Scientist: A phenylalanine sits on one of the target's helices, with a glutamate one turn before it and a glutamine one turn after. It belongs to a hemerythrin-like domain-containing protein from Bacteroidota, and our design is a 72-residue minibinder.

Target: MQKDAPAYKGLPTGLEEKAAYASNFYEEDLVTHFAEEEKILKMVVGIQPALDVLIEAIFNEHQELHSLFKLINENPDLAVHLNETGKKLEDHVRKEERELFPMIQESCTEEMMIAIDKSLSAK

Starting binder: QASVEDIIAFLRDLLDSADPATLLRVATRIGLRYLFFPRRRRRSSREAEEIRELLREIREVLAERLRRIFRR

Predicted complex (target, then binder):
Amino acid sequence: MQKDAPAYKGLPTGLEEKAAYASNFYEEDLVTHFAEEEKILKMVVGIQPALDVLIEAIFNEHQELHSLFKLINENPDLAVHLNETGKKLEDHVRKEERELFPMIQESCTEEMMIAIDKSLSAK
Amino acid sequence: QASVEDIIAFLRDLLDSADPATLLRVATRIGLRYLFFPRRRRRSSREAEEIRELLREIREVLAERLRRIFRR
């Protein structure tokens, strides 16, 4: 069976190669992901108080992650810093998947889901 | 026009081989959109649940691979 997925390229192995990978991943992909997610979160603020608390936590984590990735180019202990950044990002992604997204789906009406879906298609 | 079946097949293929950047782009463009997939457009609840499960797996694999890049 022929696959159409993009070719997988190995992960970086050296410390400086990892840092370069992280910086590029941040600038090319993660910044955009945070921006798109925040646009959606602003659409669902106010629906349910517990969701609002979680949304605030996610916004704060985005700010912390922005700072962590920008510090890669400053002179911290690079190995320790990358490890901390990676763990923070891992925990953040899992919080989104395990807490944020299920709560959004439980809280949104169908009318809201339709409106948000259309907003995401506009661009 | 991509069908639901085409989307499912595409997502399954990504789990096998895609790099973290590709996984994140899919989580952004497809995953955020399918978070809000209206019930009335679904052929069945089974298809909707399968897409949700695959997107969940993509995010878990993404988290795992990002962890491995940054640790050591």

Colleague: That is the target's Phe101, between Glu97 and Gln105. Every structure and binding outcome here is computed, not measured.

Scientist: What do Asp19His, Phe36Ile and Arg67Thr together do to affinity?

Colleague: They sharply reduce predicted affinity, leaving no reliable pose. In the starting binder, loop residue Phe36 rests against target Ile40, Ile104, Met113 and Ile116, helix 3's Arg67 pairs with target Glu90, and Asp19 grazes target Tyr8. Losing hydrophobic bulk or the charge pair could be responsible.

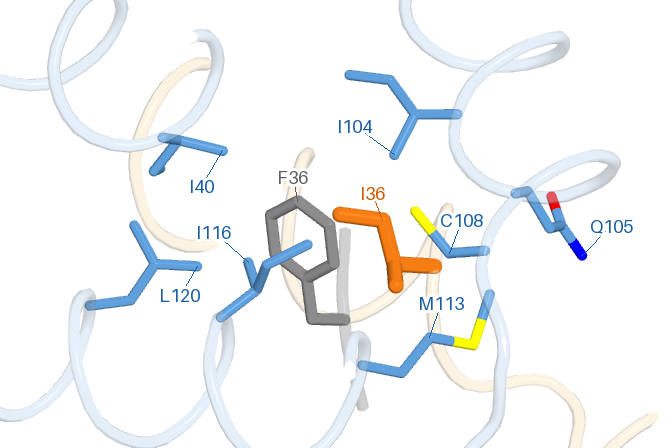
Phe36Ile near target Ile40, Ile104 and Met113, with the old side chain gray, the new one orange and target residues blue. The close-ups each come from a single predicted structure, whose polar contacts are dashed; a bond that most other predictions lack is treated as absent in the text.

Scientist: Weaker or stronger: the binder with Ala21Gly, Arg65Gln and Arg72Gln?

Colleague: Stronger, as predicted. At the binder's tail, Gln72 trades a backbone hydrogen bond to target Lys18 for one to Asn83, and lies against Leu15 and Ala79. Gln65 in helix 3 meets target Leu11, while Gly21 stays peripheral. Neutral side chains may suit these partly hydrophobic surfaces, though no mutation is isolated. All three carry forward in the best design so far.

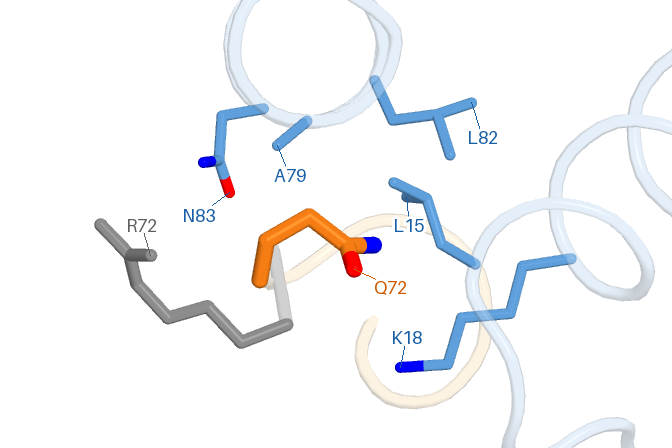
Arg72Gln beside target Leu15, Lys18, Ala79 and Asn83.

Scientist: Is adding Asp19Asn, Leu35Glu and Gln65Arg deleterious?

Colleague: Yes, severely so in the prediction. Loop residue Leu35 covers target Phe101, Ile104 and Gln105, whereas glutamate makes no lasting contact, plausibly because charge suits that greasy patch poorly. Asn19 also lets go of target Tyr8, while Arg65 still reaches Leu11.

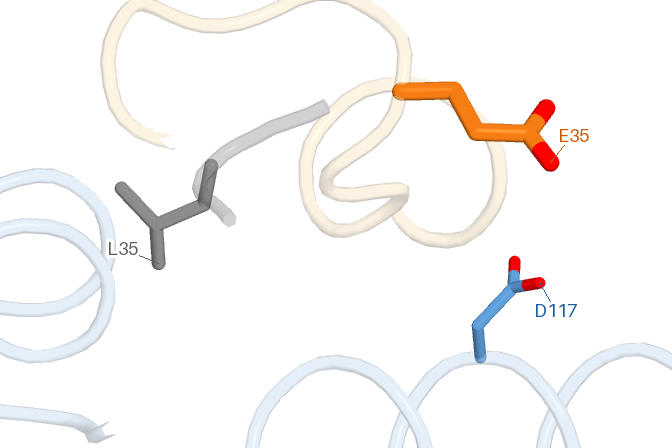
Leu35Glu near target Asp117, with the old binder overlaid on the new pose.

Scientist: How do Ala18Ser, Leu35Ala and Arg39Ile alter recognition of the target?

Colleague: Predicted recognition worsens greatly. Ala35 also leaves the target's Phe101 patch, so missing leucine bulk may matter as well as charge. In the same loop, Ile39 loses arginine's salt bridge to target Glu110 and hydrogen bonds to the Gln105 and Cys108 backbone. Position 18 changes little.

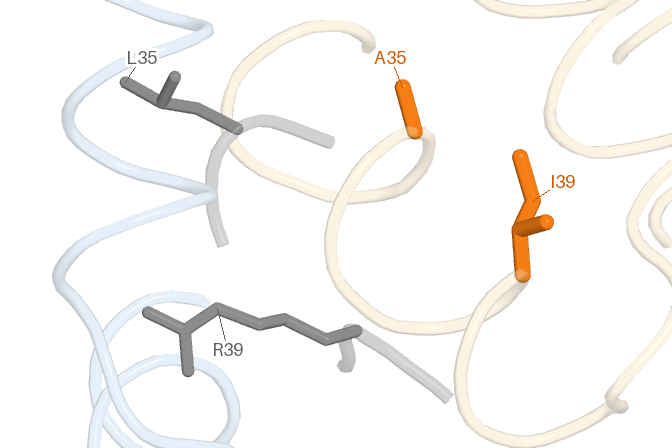
Arg39Ile and Leu35Ala, with the old binder overlaid on the new pose and no target residue close enough to draw.

Scientist: What happens to affinity with Phe36Tyr, Arg42Met and Phe70Tyr?

Colleague: Predicted affinity falls steeply, and the binder shifts. Tyr36 leaves the target's hydrophobic patch around Met113 for Phe101, Pro102 and Gln105. Tyr70, ending helix 3, keeps most neighbours but loses target Thr85, and Met42 gives up only faint contacts. The added hydroxyls may be awkward to bury.

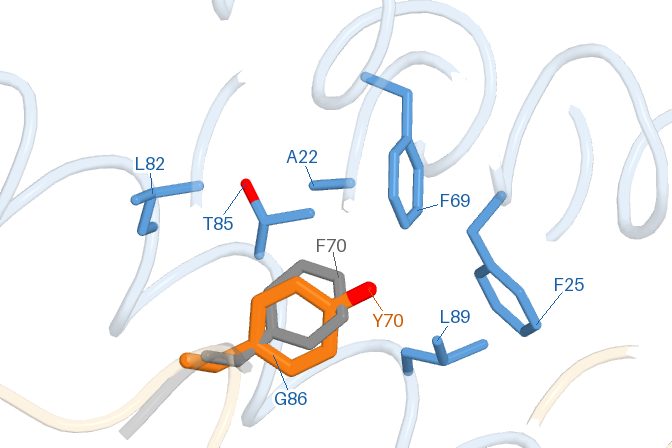
Phe70Tyr among target Ala22, Phe69, Leu82 and Gly86.

Scientist: Is the Asp16Glu, Leu35Ile, Pro38Arg mutant weaker or stronger?

Colleague: Weaker, by prediction. Ile35 keeps target Gln105 but misses Phe101 and Ile104, suggesting that shape matters along with hydrophobicity. Arg38 exchanges proline's contact with target Ile114 for a hydrogen bond to Gln105, and Glu16 in helix 1 remains marginal.

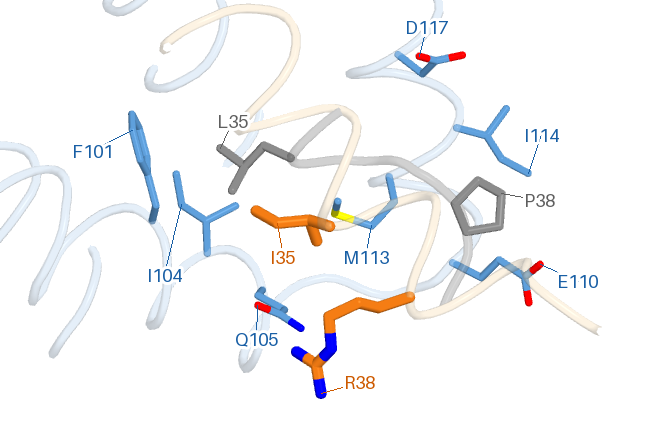
Leu35Ile and Pro38Arg near target Phe101, Ile104, Gln105 and Ile114.

Scientist: Are Leu24Ile, Arg29Lys and Arg33Gln deleterious?

Colleague: Yes, they are predicted to weaken binding. In helix 2, Ile24 keeps leucine's target neighbours, Phe25, Asp29, Leu30 and His33, but Lys29 drops the salt bridge to target Glu36. Gln33, in the loop, still bonds to target Ser121 but cannot pair charges with Asp117. Either lost bridge might contribute.

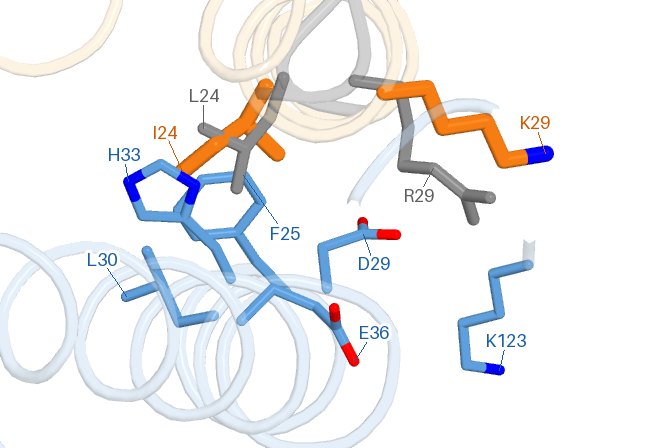
Leu24Ile and Arg29Lys beside target Phe25, His33 and Glu36.

Scientist: How does recognition change with Arg59Ser, Gln65Glu and Gln72Tyr?

Colleague: It becomes much worse in the model, with a displaced pose. Ser59 in helix 3 touches target Glu97 without arginine's salt bridge, and Glu65 withdraws from hydrophobic Leu11. Tyr72 keeps the backbone bond to target Asn83 and adds Gly14 and Lys18, which apparently does not compensate.

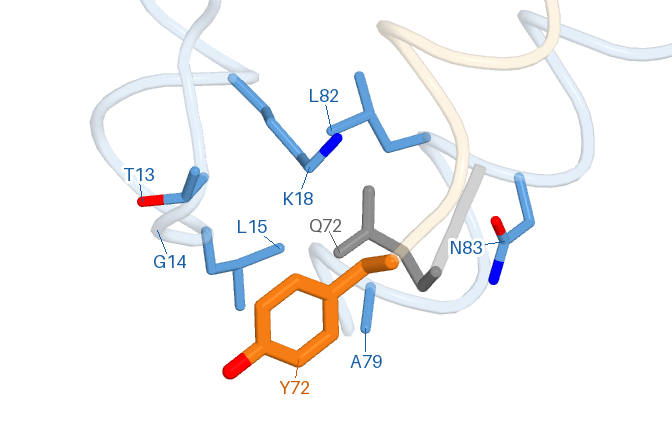
Gln72Tyr beside target Gly14, Leu15, Lys18 and Asn83.

Scientist: What do Leu24Met, Arg29Ala and Arg71Lys do to affinity?

Colleague: They leave predicted affinity about the same, and are not kept. Met24 fills leucine's place, Ala29 loses the bridge to target Glu36, and Lys71 in the tail loses a backbone bond to target Lys18. That bridge looks dispensable, which makes Arg33Gln a likelier suspect than Arg29Lys in the earlier mutant.

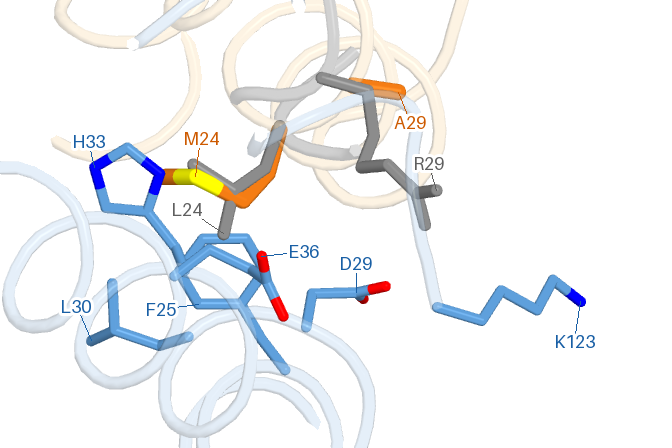
Leu24Met and Arg29Ala near target Phe25, Leu30, His33 and Glu36.

Scientist: Weaker or stronger with Leu15Thr, Pro20Gly and Phe36Tyr?

Colleague: Predicted to be far weaker, with no dependable pose. Pro20 starts helix 2 against target Tyr8, Leu11, Tyr21 and Phe25, and glycine removes both its ring and its rigidity. Tyr36 again puts a hydroxyl at a hydrophobic contact. Leu15 has no steady target partner, so Thr15 might act through the fold.

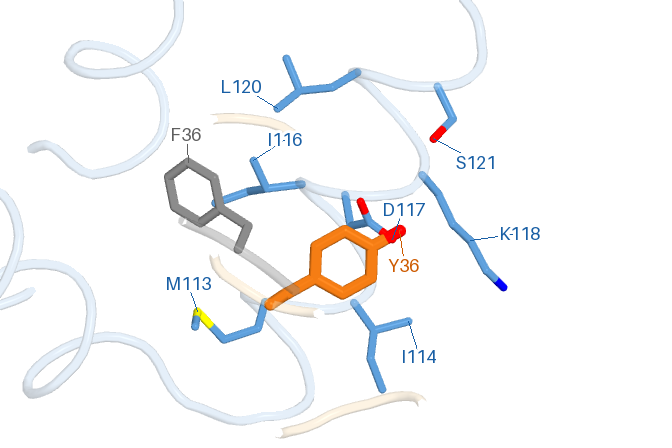
Phe36Tyr near target Met113, Ile116 and Leu120, with the mutant overlaid on the earlier pose.

Scientist: Is the combination of Gly21Leu, Leu32Met and Phe36Val deleterious?

Colleague: Yes, strongly, the prediction says. Val36 retains only target Ile116 and Asp117 from phenylalanine's broad footprint. In helix 2, Met32 preserves contacts with target Glu37, Ile40 and Phe101, while Leu21 meets Leu11, Pro12 and Tyr21. Shrinking position 36 or enlarging 21 could explain why the binder moves.

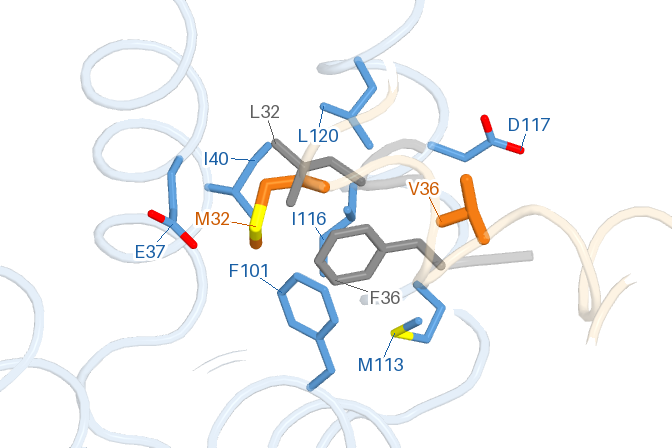
Phe36Val and Leu32Met near target Ile40, Phe101, Ile116 and Asp117.

Scientist: How do Leu15Phe, Arg33Gln and Arg67Gln affect recognition?

Colleague: Modelled recognition deteriorates badly. Gln33 loses target Asp117 and Ser121, and Gln67 replaces the salt bridge to target Glu90 with a hydrogen bond. Phe15 merely brushes target Pro6. Both acidic target residues seem to prefer a positive partner.

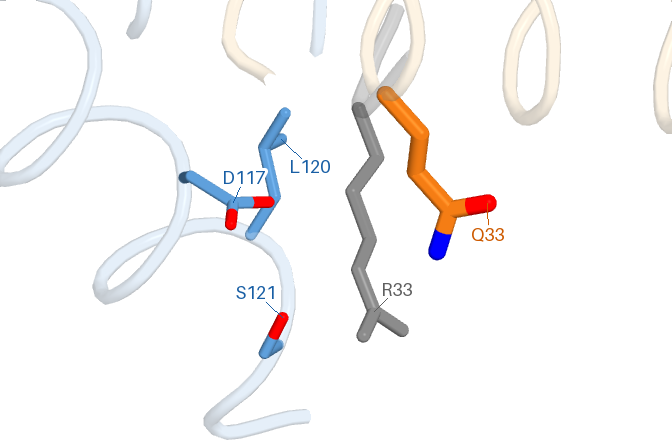
Arg33Gln beside target Asp117, Leu120 and Ser121.

Scientist: And affinity with Leu24Gln, Arg39Lys and Arg68Met?

Colleague: A large predicted drop. Polar Gln24 holds only target Phe25, where isoleucine and methionine keep leucine's whole set of neighbours. Lys39 retains the charge but not arginine's hydrogen bonds or bridge to target Glu110. Met68 in helix 3 loses target Leu11 and the backbone bond to Lys18. Any of these could matter.

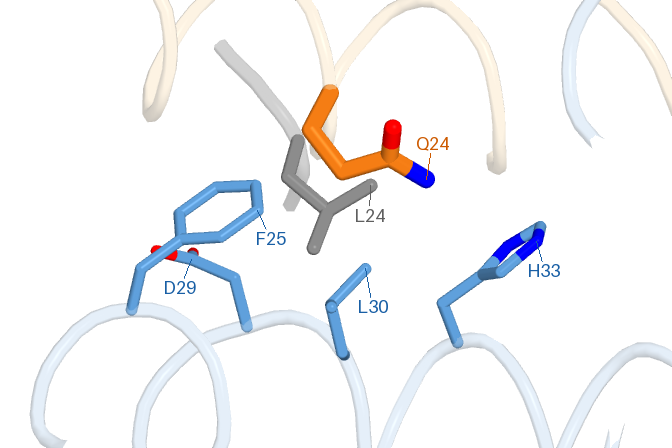
Leu24Gln beside target Phe25, Asp29, Leu30 and His33.

Scientist: Weaker or stronger: the binder with Gly31Ser, Leu62Arg and Ala63Tyr?

Colleague: Stronger, the model predicts. These positions previously offer the target almost nothing. Now Ser31 in helix 2 meets target Phe101 and bonds through its backbone to Gln105. In helix 3, Arg62 pairs with target Glu97, while Tyr63 lies along Glu90, Val93 and Arg94, hydrogen bonding to Glu97 and the Arg94 backbone. Binder Leu24 moves onto target Val93. Covering that helix probably helps, and all three join the best design so far.

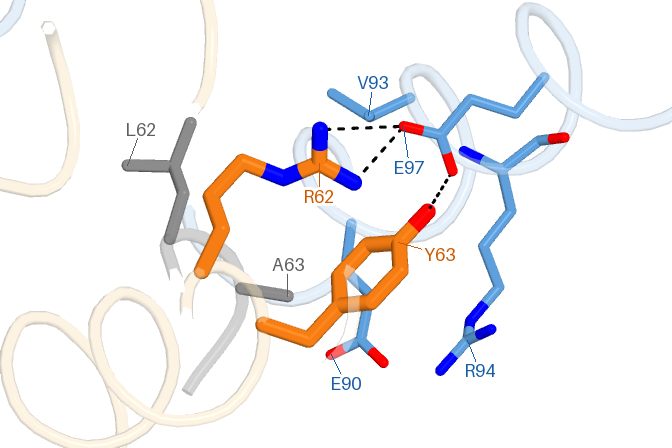
Ala63Tyr and Leu62Arg against target Glu90, Val93, Arg94 and Glu97.

Scientist: Are Arg59Phe, Glu64Arg and Arg68Gln deleterious on that background?

Colleague: Yes, predicted binding declines and the pose changes. Phe59 touches target Glu97 but cannot balance its charge. Also in helix 3, Arg64 gains target Tyr8, and Gln68 trades Leu11 for Ala7 and Tyr8. These gains apparently fall short of the losses.

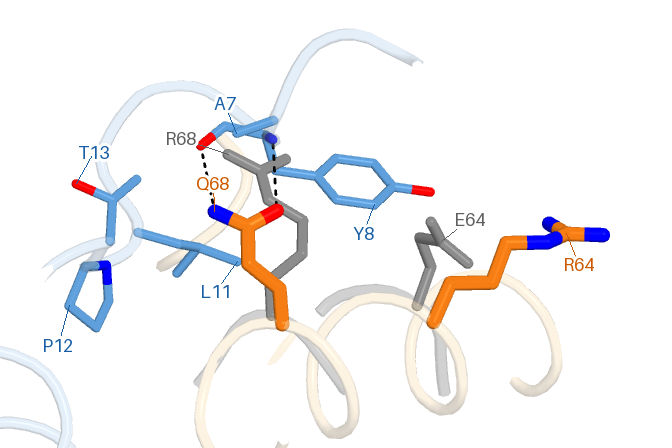
Arg68Gln and Glu64Arg near target Ala7, Tyr8 and Leu11.

Scientist: How do Ala18Gly, Phe37Tyr and Arg59Phe alter recognition?

Colleague: Predicted recognition is much poorer, and the binder shifts again. The Arg59 bridge to target Glu97 is gone. In the loops, Gly18 loses a faint touch on target Tyr8, and neither residue at 37 has a steady partner. The contacts don't explain why this drop is larger.

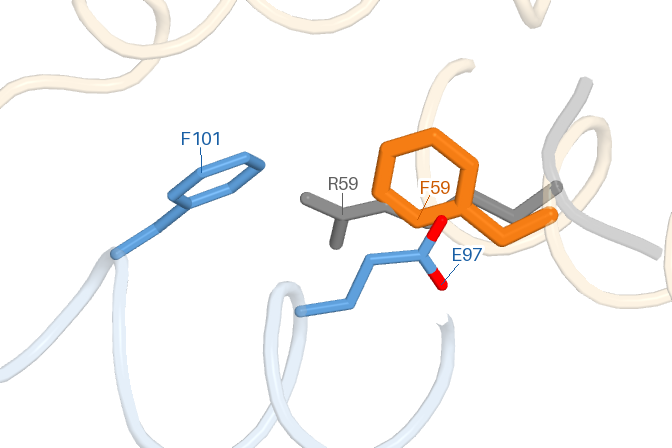
Arg59Phe beside target Glu97 and Phe101.

Scientist: What do Phe36Leu, Arg39Lys and Arg59Phe do to affinity?

Colleague: They greatly lower it in the prediction. In the best design so far, Phe36 and Arg39 no longer hold the target steadily. Leu36 gains target Phe101 and Ile104, and Lys39 gains Gln105, but in a shifted pose where Phe59 hardly reaches Glu97. Arg59Phe keeps accompanying losses, although never alone.

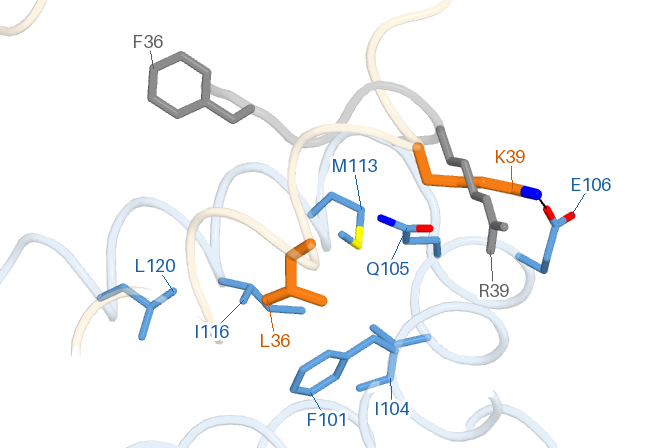
Phe36Leu and Arg39Lys near target Phe101, Ile104 and Gln105, with the old binder overlaid on the new pose.

Scientist: Is the Ala18Tyr, Arg25Gln, Arg39Val mutant weaker or stronger?

Colleague: Weaker, as modelled. Gln25 in helix 2 settles on target Phe25 and Asp29, which arginine only skims. Tyr18 finds no partner, and Val39 just grazes target Gln105. The binder shifts, pulling its Pro20 off target Tyr21 and its Leu24 off His33. The mutated positions' own contacts explain little.

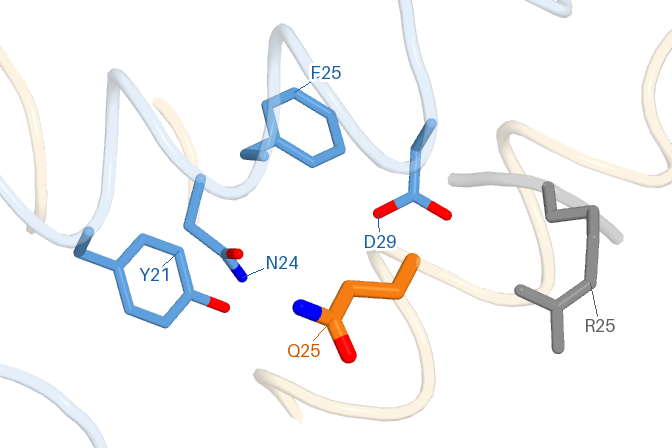
Arg25Gln near target Tyr21, Phe25 and Asp29, with the old binder overlaid on the new pose.

Scientist: Are Arg62Leu, Tyr63Ala and Gln72Arg deleterious?

Colleague: Yes, heavily so by prediction. These reversions remove both residues' bonds to target Glu97 at 62 and 63, along with the tail's hold on target Leu15, Ala79 and Asn83. Ser31 remains but loses its bond to target Gln105. This supports their joint value without separating them.

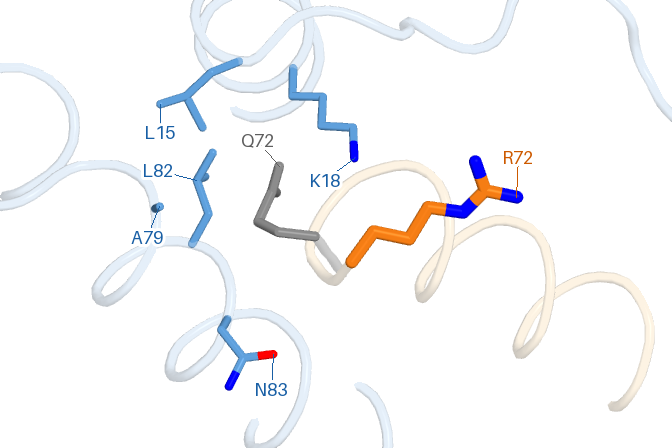
Gln72Arg near target Leu15, Lys18, Ala79 and Asn83.

Scientist: Which design is best overall?

Colleague: The one carrying Ala21Gly, Gly31Ser, Leu62Arg, Ala63Tyr, Arg65Gln and Arg72Gln. It is predicted to bind better than the start, with a confidently modelled interface.

Final binder: QASVEDIIAFLRDLLDSADPGTLLRVATRISLRYLFFPRRRRRSSREAEEIRELLREIREVRYEQLRRIFRQ

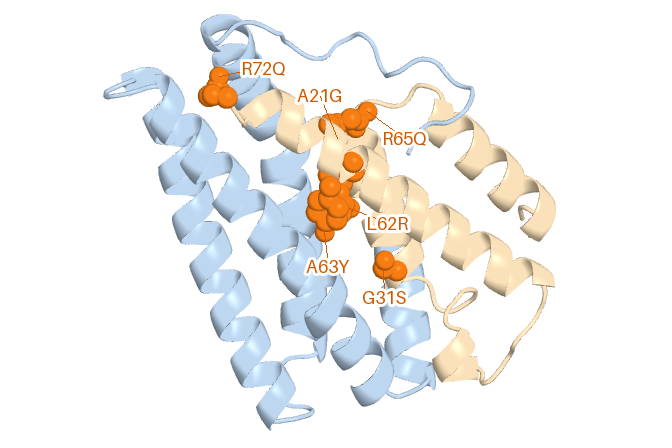
The final complex, with the target pale blue, the binder pale orange and side chains that differ from the start as orange spheres.

Scientist: So what does this target want from a binder?

Colleague: The predictions favor positive partners for its acids: binder Arg59 and Arg62 for target Glu97, Arg67 for Glu90, and Arg33 for Asp117. Tyr63 adds a broad ring and hydrogen bonds along the Glu97 helix, while small Ser31 and hydrophobic Leu32 meet target Phe101.

They also favor nonpolar side chains elsewhere: binder Pro20 and Ile69 against target Leu11 and Tyr21, Leu24 against His33 and Val93, Leu66 against Phe25, and Phe70 among Ala22, Phe69 and Leu82. Neutral glutamines at binder positions 65 and 72 suit the surfaces at target Leu11 and Asn83.

They disfavor removing those arginines, or making binder positions 24 and 70 more polar. Replacing binder Leu35, Phe36 or Arg39 always accompanies a predicted loss, even though that stretch has no steady contact in the final model. Since the mutations come in groups, each single-position preference remains an inference.